Our target is the chemokine-like protein MC148 of Molluscum contagiosum virus subtype 1: MRGGDVFASVVLMLLLALPRPGVSLARRKCCLNPTNRPIPNPLLQDLSRVDYQAIGHDCGREAFRVTLQDGRQGCVSVGNKSLLDWLRGHKDLCPQIWSGCESL

Our starting design is a minibinder of 94 residues: GFDYIKEFERQFDLLVKGDAEAKEWKELKNKLKEALLSKGKEEAAKKFTKKMIEITEIFFFGEGEGKPFNPEEQQKRLKELKKDVTEILKELQQ

Predicted starting complex, target first:
């Protein structure tokens, strides 16, 4: 059946093209208990990005959301000495929204 | 020779204590993976790499599913990871 082949191809392409409800890789997940534990210096070398989570209606806690070189994300207190010391050596990676960047 | 297991255990303990040097840790990880690969232990090398990632994640987790930081659980997982890596590295003794 020639029409069956066309329908199957069109349905597959439509399913691949449709945005998936409830799935958002950009959807914000809040840090609830950011770690204040010292982070070993060798592991800080795996960081590629630091983002700032401000207190607001979306998140009730201030934190750094960090991204590792392999893309995994972590949750670190803005007062974490290990991370702050690392940012002093990597100021270009300090999240500009965070006012503390100027005092590093 | 070089005692891979003893050196890993020494460097892991330094890492957890906060005394590890970044260059030495990185060099040890590379040396252990290359040693496994040079002996044809490809599955062990994959497991080793996965364990190195798990060690890093212990110190950065607190995000995502809302898991709070738990120091007692972290220490338990670190002990388990140390044991798991030591078992993998026994492949270098064969």
């Amino acid at each position: 059946m020639r029409g069956g082949d066309v329908f199957a191809s069109v349905v597959l392409m439509l399913l691949l093209a449709l945005p998936r409800p409830g799935v958002s890789l950009a959807r914000r997940k809040c840090c609830l208990n950011p770690t204040n534990r010292p982070i070993p210096n060798p592991l800080l070398q795996d960081l590629s990005r630091v983002d700032y989570q401000a207190i607001g209606h979306d998140c009730g806690r201030e934190a750094f959301r960090v991204t590792l070189q392999d893309g995994r994300q972590g949750c670190v207190s803005v007062g974490n000495k290990s991370l702050l010391d690392w940012l002093r050596g990597h100021k270009d990676l300090c999240p500009q929204i965070w006012s503390g960047c100027e005092s590093l | 020779g070089f005692d891979y297991i003893k050196e890993f255990e020494r460097q892991f303990d330094l890492l957890v204590k906060g005394d590890a040097e970044a260059k030495e840790w990185k060099e040890l990880k590379n040396k252990l993976k290359e040693a496994l690969l040079s002996k044809g232990k490809e599955e062990a090398a994959k497991k080793f790499t996965k364990k190195m990632i798990e060690i890093t994640e212990i110190f950065f987790f607190g995000e995502g599913e809302g898991k709070p930081f738990n120091p007692e659980e972290q220490q338990k997982r670190l002990k388990e990871l140390k044991k798991d890596v030591t078992e993998i590295l026994k492949e270098l003794q064969q």

The site on the target has a nonpolar middle, formed by Ile39, Pro40, the helical residues Pro42 and Leu43, and the strand residues Val66 and Leu68. Around it lie the target's charged Arg37, Asp46 and Arg72. The binder meets this surface with its third helix, supported by its other helices and loops. All structures and binding effects here come from computation, and none from experiment. Each mutant is made from the current lead and compared with it, beginning with the starting design.

Binder Glu63 sits in a loop and only grazes target Cys31. Tell me plainly, does Glu63Ser help or harm binding?

Prediction: Neither, really. The serine has no lasting contact with the target, and the glutamate probably contributes little to begin with. We keep the starting design.

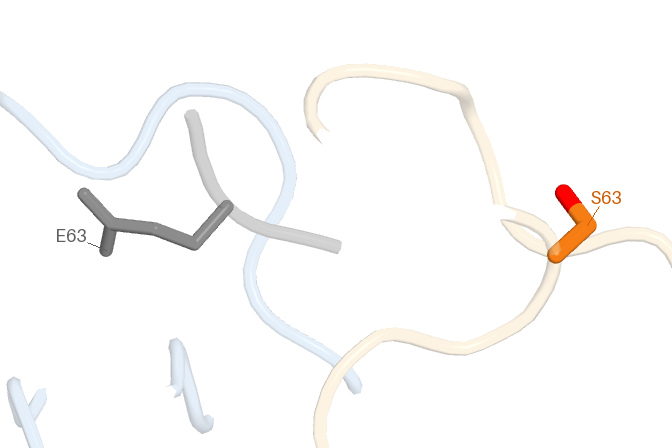
Glu63Ser, with the old binder laid onto the new pose and no target residue near enough to draw; close-ups show the old side chain in gray, the new one in orange and target residues in blue. In every panel, a dashed line is a polar contact in that particular model; the description keeps to bonds found in a majority of the models.

Binder Phe59, in helix 3, rests against target Pro40 and Leu43. Might the Phe59Ile mutant be expected to bind more poorly?

Prediction: Yes, much poorer binding is expected. The mutant has no reliable placement on the target. A shorter, branched side chain plausibly cannot cover the surface that the flat ring does.

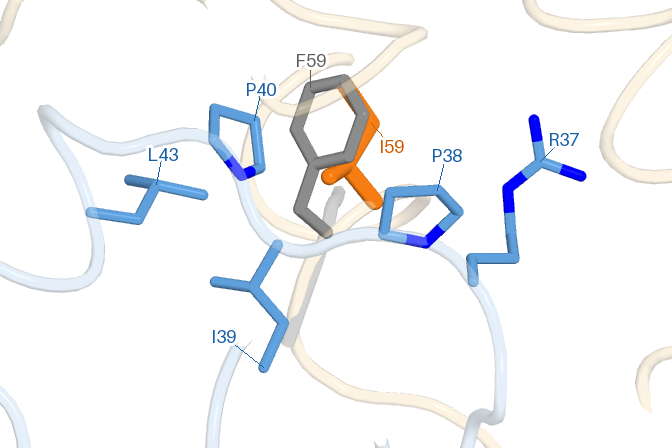
Phe59Ile beside target Arg37, Pro38, Ile39, Pro40 and Leu43.

Binder Ala22, in helix 2, touches target Pro42 and Gln45. Binder Phe60, in helix 3, nestles among target Ile39, Leu43, Leu44, Leu47, Val66 and Leu68, and its backbone hydrogen-bonds to that of target Cys75. Does Ala22Ile/Phe60Lys leave affinity intact?

Prediction: No, computed affinity drops sharply, and no convincing complex forms. Burying a lysine's charge among nonpolar residues is a likely cost, but we cannot separate it from the added bulk at position 22.

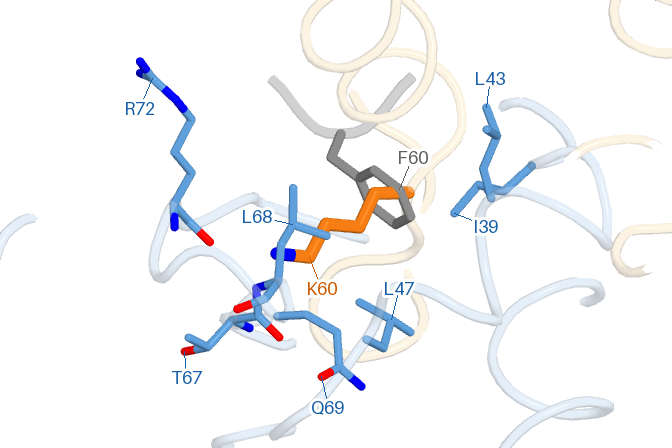
Phe60Lys, laid onto the earlier design's pose, with target residues including Ile39, Leu43, Leu47 and Leu68.

Binder Pro71, in helix 4, just brushes target Arg37. Does Pro71Glu help binding or harm it?

Prediction: It helps, and this mutant becomes the current lead. The glutamate also only brushes Arg37, and binder Gln74 loses its hydrogen bond to that arginine, so the contacts do not explain the gain. Attraction between the opposite charges may contribute.

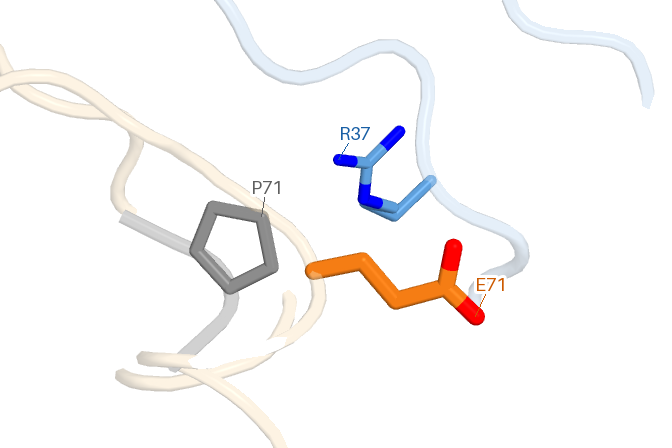
Pro71Glu beside target Arg37.

Binder Ile53, in helix 3, makes marginal contact with target Asp70. Should we expect Ile53Ala to bind more poorly?

Prediction: No, it should bind better, and Ile53Ala joins Pro71Glu in the current lead. The alanine lightly touches target Arg72. Perhaps a small side chain suits this charged edge better than a bulky nonpolar one, though such faint contacts settle little.

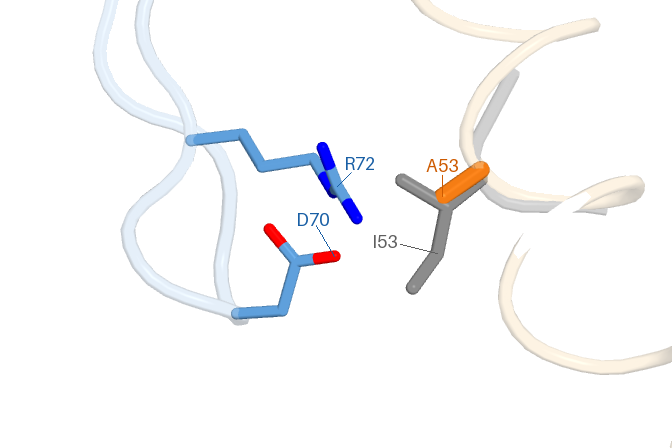
Ile53Ala with target Asp70 and Arg72.

Return to binder Phe59, lying against target Pro40 and Leu43. Does Phe59Leu preserve affinity?

Prediction: No, modelled affinity falls steeply, and the binder's position becomes uncertain. Leucine suits a helix better than isoleucine does, yet both fare badly, which suggests that the ring's size and shape are what matter.

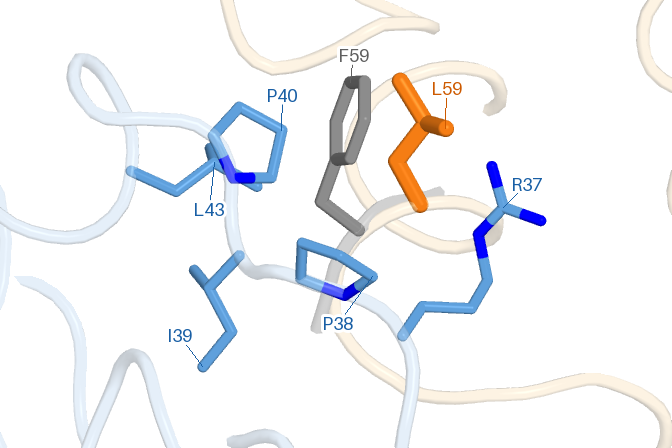
Phe59Leu with target Arg37 through Pro40, and Leu43.

Binder Gly62, in the loop after helix 3, skims target Asn33 and Cys75. Tell me, is Gly62Leu a help or a harm to binding?

Prediction: A large harm. There is no trustworthy complex to inspect. Glycine takes little room and allows backbone angles that other residues resist, and this loop may need either property.

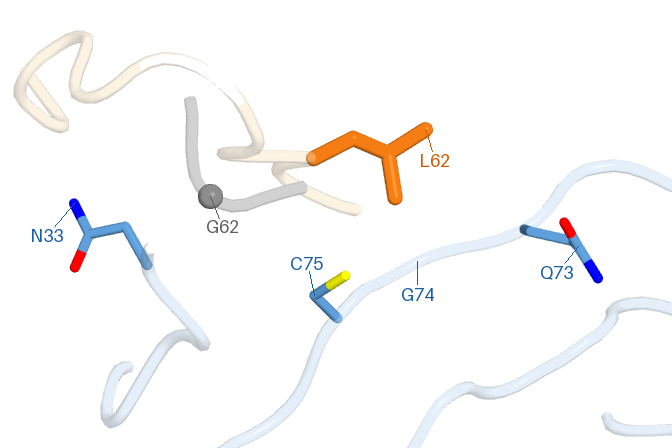
Gly62Leu near target Asn33, Gln73, Gly74 and Cys75.

Consider binder Ala22 alone, with its methyl group against target Pro42 and Gln45. Might Ala22Gln bind more poorly?

Prediction: Yes, poorer binding is expected. The glutamine keeps both contacts, reaches target Asn41 and hydrogen-bonds to Gln45, so the contacts offer no obvious reason. Possibly the new bond does not repay the cost of immobilizing a flexible polar side chain and stripping away its water.

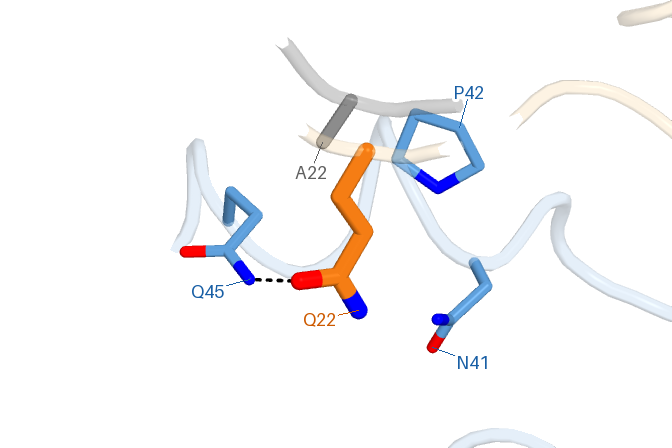
Ala22Gln with target Asn41, Pro42 and Gln45.

In the current lead, binder Phe60 occupies the nonpolar patch around target Leu43, Val66 and Leu68, while binder Gln74, in helix 4, hardly reaches target Arg37. Does Phe60Ile/Gln74Ile leave affinity as it is?

Prediction: No, computed affinity actually increases, and both changes enter the current lead. Ile60 contacts target Val66, Leu68, Gly74 and Val76 and keeps the backbone bond to Cys75, while Ile74 leans on target Arg37. Elsewhere, binder Lys29 gains a salt bridge to target Asp46. A better fit against the target's strands is plausible, but this pair alone cannot tell us which change is responsible.

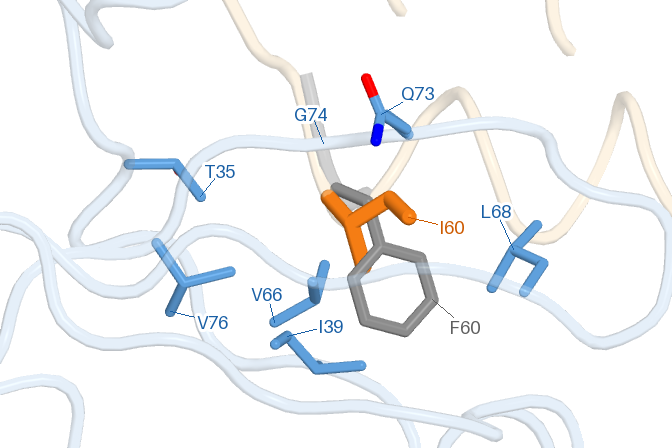
Phe60Ile among target residues including Ile39, Val66, Leu68, Gly74 and Val76.

Binder Glu57, in helix 3, lies along target Arg72 and forms a salt bridge with it. Plainly, does Glu57Trp help or harm binding?

Prediction: It harms it greatly. Tryptophan still touches Arg72 but cannot pair with its charge, and binder Ala53 loses the packing it has against that arginine in the current lead. The missing salt bridge is the likeliest cause.

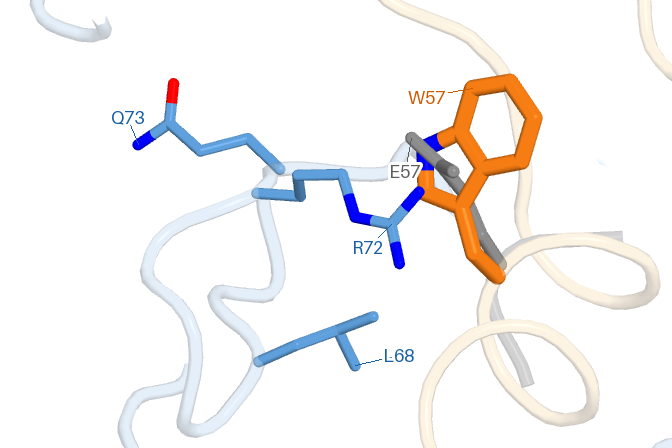
Glu57Trp with target Leu68, Arg72 and Gln73.

Binder Thr56, in helix 3, touches target Leu43, Asp46 and Leu68 and hydrogen-bonds to Asp46. Binder Gly62 now grazes target Gly74 and Cys75. Would you expect Thr56Gln/Gly62Glu to bind more poorly?

Prediction: Yes, far more poorly. Glu62 meets target Cys31, Leu32, Asn33 and Cys75, with hydrogen bonds to the backbone of Leu32 and Asn33, and binder Ala20 gains contact with target Pro42. But Gln56 retains only Leu43, binder Leu15 and Trp25 both lose that target leucine, and the bridge from binder Lys29 to target Asp46 breaks. Gains at the edge seem not to cover losses at the center, though neither change can be blamed alone.

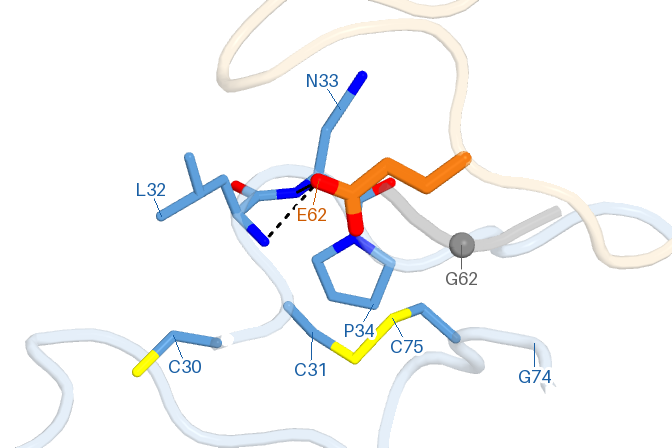
Gly62Glu with target residues including Cys31, Leu32, Asn33 and Cys75.

Binder Ile60 sits against target Val66, Leu68, Gly74 and Val76. Does Ile60Trp leave affinity intact?

Prediction: No, expected affinity drops a long way. Tryptophan keeps the backbone bond and all those neighbors but Gly74, and adds target Ile39, Leu43, Leu44 and Leu47. Binder Ala20 also reaches target Pro42, and binder Ala53 and Thr56 make new contacts with target Arg72. Yet binder Leu15 and Trp25 again lose target Leu43, and binder Lys29 loses its salt bridge. The large ring may lever the neighboring helices out of place.

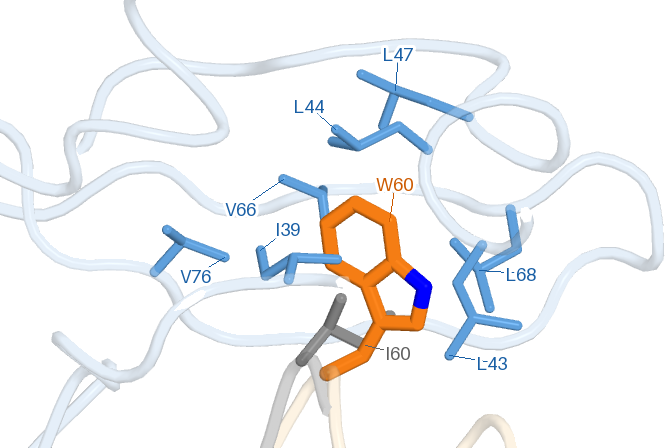
Ile60Trp among target Ile39, Leu43, Leu44, Leu47, Val66, Leu68 and Val76.

Binder Trp25, in helix 2, covers target Pro42 and Leu43. Tell me plainly, does Trp25Thr help or harm binding?

Prediction: It harms it severely, leaving no dependable binding arrangement. Threonine is probably too small to replace the broad ring over these nonpolar residues.

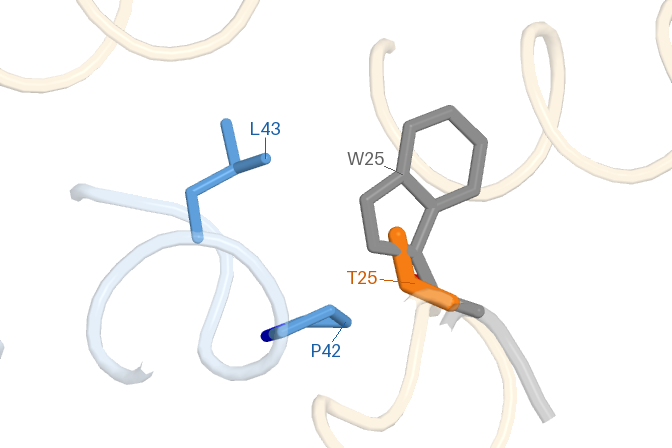
Trp25Thr, laid onto the earlier design's pose, with target Pro42 and Leu43.

Binder Leu15, in helix 1, contacts target Pro40, Pro42 and Leu43, and in the current lead binder Glu71 forms a salt bridge with target Arg37. Might Leu15Phe/Glu71His bind more poorly?

Prediction: Yes, much weaker binding is expected, with no well-defined complex. Phenylalanine may crowd the prolines, and histidine gives up the negative charge. Either or both could be responsible.

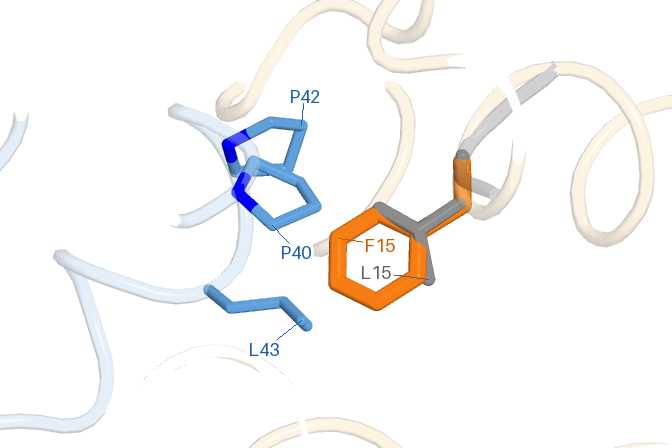
Leu15Phe, laid onto the earlier design's pose, with target Pro40, Pro42 and Leu43.

Binder Phe59 still rests on target Pro40 and Leu43, but its neighbor at position 60 is now isoleucine. Does Phe59Leu leave affinity intact in this setting?

Prediction: No, modelled affinity again falls sharply, and the binder finds no clear seat. The preference for the ring appears to hold with either neighbor.

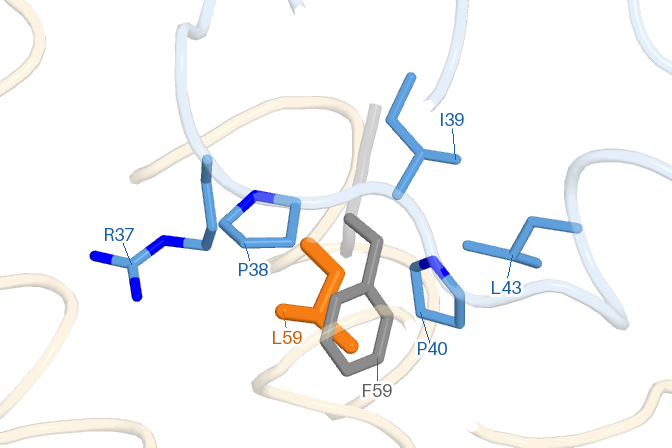
Phe59Leu beside target Arg37, Pro38, Ile39, Pro40 and Leu43.

Binder Ile74 leans on target Arg37, and Ile74Gln restores the starting residue. Does that help or harm binding?

Prediction: It helps, and this mutant becomes the current lead. Glutamine scarcely touches Arg37, so contact does not explain the gain, though a polar residue may be more at home beside that charge. This mutant also differs from the earlier Ile53Ala/Pro71Glu lead only by Phe60Ile, so we can now credit that change with a predicted gain of its own.

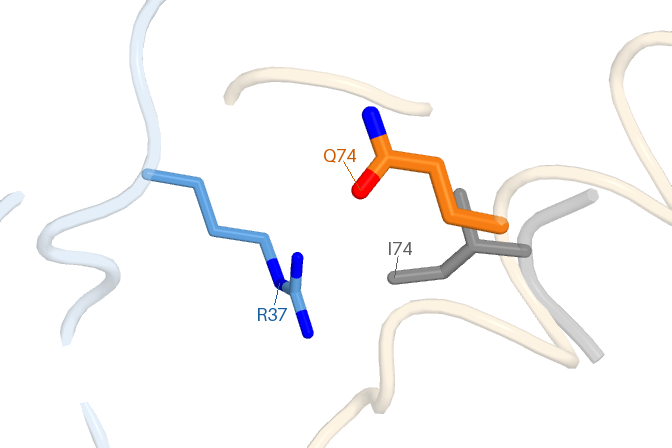
Ile74Gln beside target Arg37.

Binder Lys50, in helix 3, has only glancing contact with target Arg72. Should Lys50Trp be expected to bind more poorly?

Prediction: Yes, far more poorly, and no reliable complex emerges. So slight a contact does not account for so large a loss. A bulky ring may simply fit badly at this polar edge.

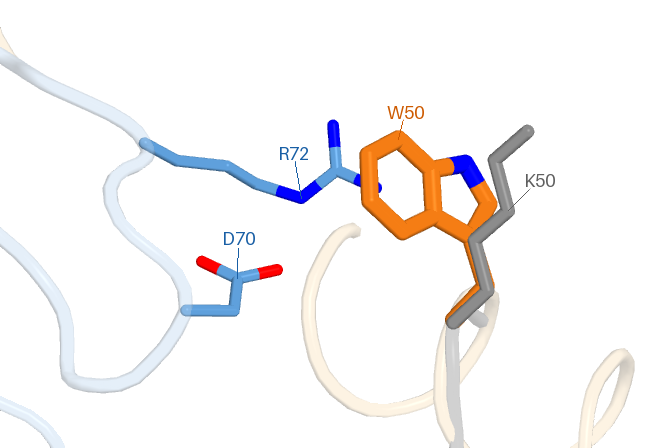
Lys50Trp, laid onto the earlier design's pose, with target Asp70 and Arg72.

Binder Trp25 lies over target Pro42 and Leu43, and binder Ala53 sits against target Arg72. Does Trp25Ile/Ala53Phe preserve affinity?

Prediction: No, computed affinity drops heavily, and the mutant cannot be placed with confidence. Earlier mutants favor a large residue at 25 and a small one at 53, so both changes are suspect, but their shares are unknown.

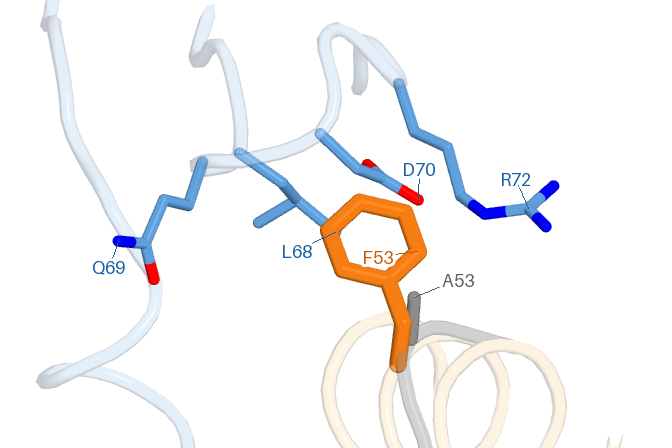
Ala53Phe, laid onto the earlier design's pose, with target Leu68, Gln69, Asp70 and Arg72.

The best design overall is Ile53Ala/Phe60Ile/Pro71Glu, which has a confidently modelled interface and is predicted to bind far better than the start. Its sequence is: GFDYIKEFERQFDLLVKGDAEAKEWKELKNKLKEALLSKGKEEAAKKFTKKMAEITEIFIFGEGEGKPFNEEEQQKRLKELKKDVTEILKELQQ

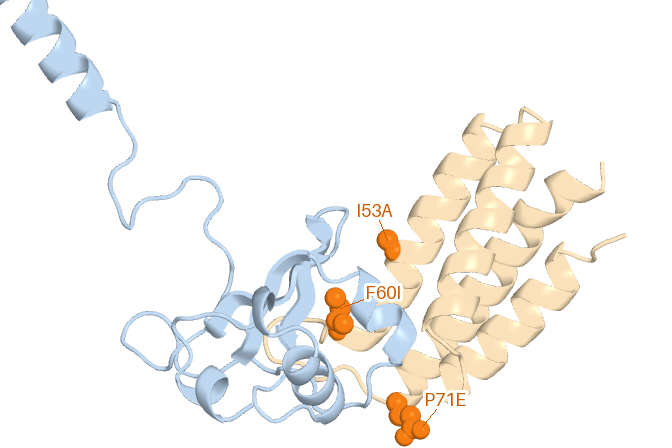
The whole final complex, with the target in pale blue, the binder in pale orange and the side chains that differ from the start as orange spheres.

What, then, does MC148 want from a binder? The predictions favor closely fitted nonpolar cover for target Pro40, Pro42 and Leu43, supplied by binder Leu15, Ala22, Trp25, Ile55 and Phe59, with aromatic rings at 25 and 59 and a small residue at 22. At binder position 60, where the backbone bonds to target Cys75, they favor isoleucine against the target's strands over either phenylalanine or tryptophan.

Around that center, the favored design matches the target's charges. Binder Glu57 pairs with target Arg72, binder Glu71 with target Arg37, and binder Glu65 with target Lys29. Target Asp46 takes a salt bridge from the binder's own Lys29 and a hydrogen bond from its Thr56. The predictions also favor a small alanine at binder position 53, glycine at 62 and glutamine over isoleucine at 74.

They argue against shrinking the binder's rings at 25 and 59, placing tryptophan at 50 or 57 near target Arg72, and adding contacts at the expense of those around target Leu43 and Asp46. Several mutants touch more of the target at the changed position and are still predicted to bind worse, so judge each change by what happens to the whole interface.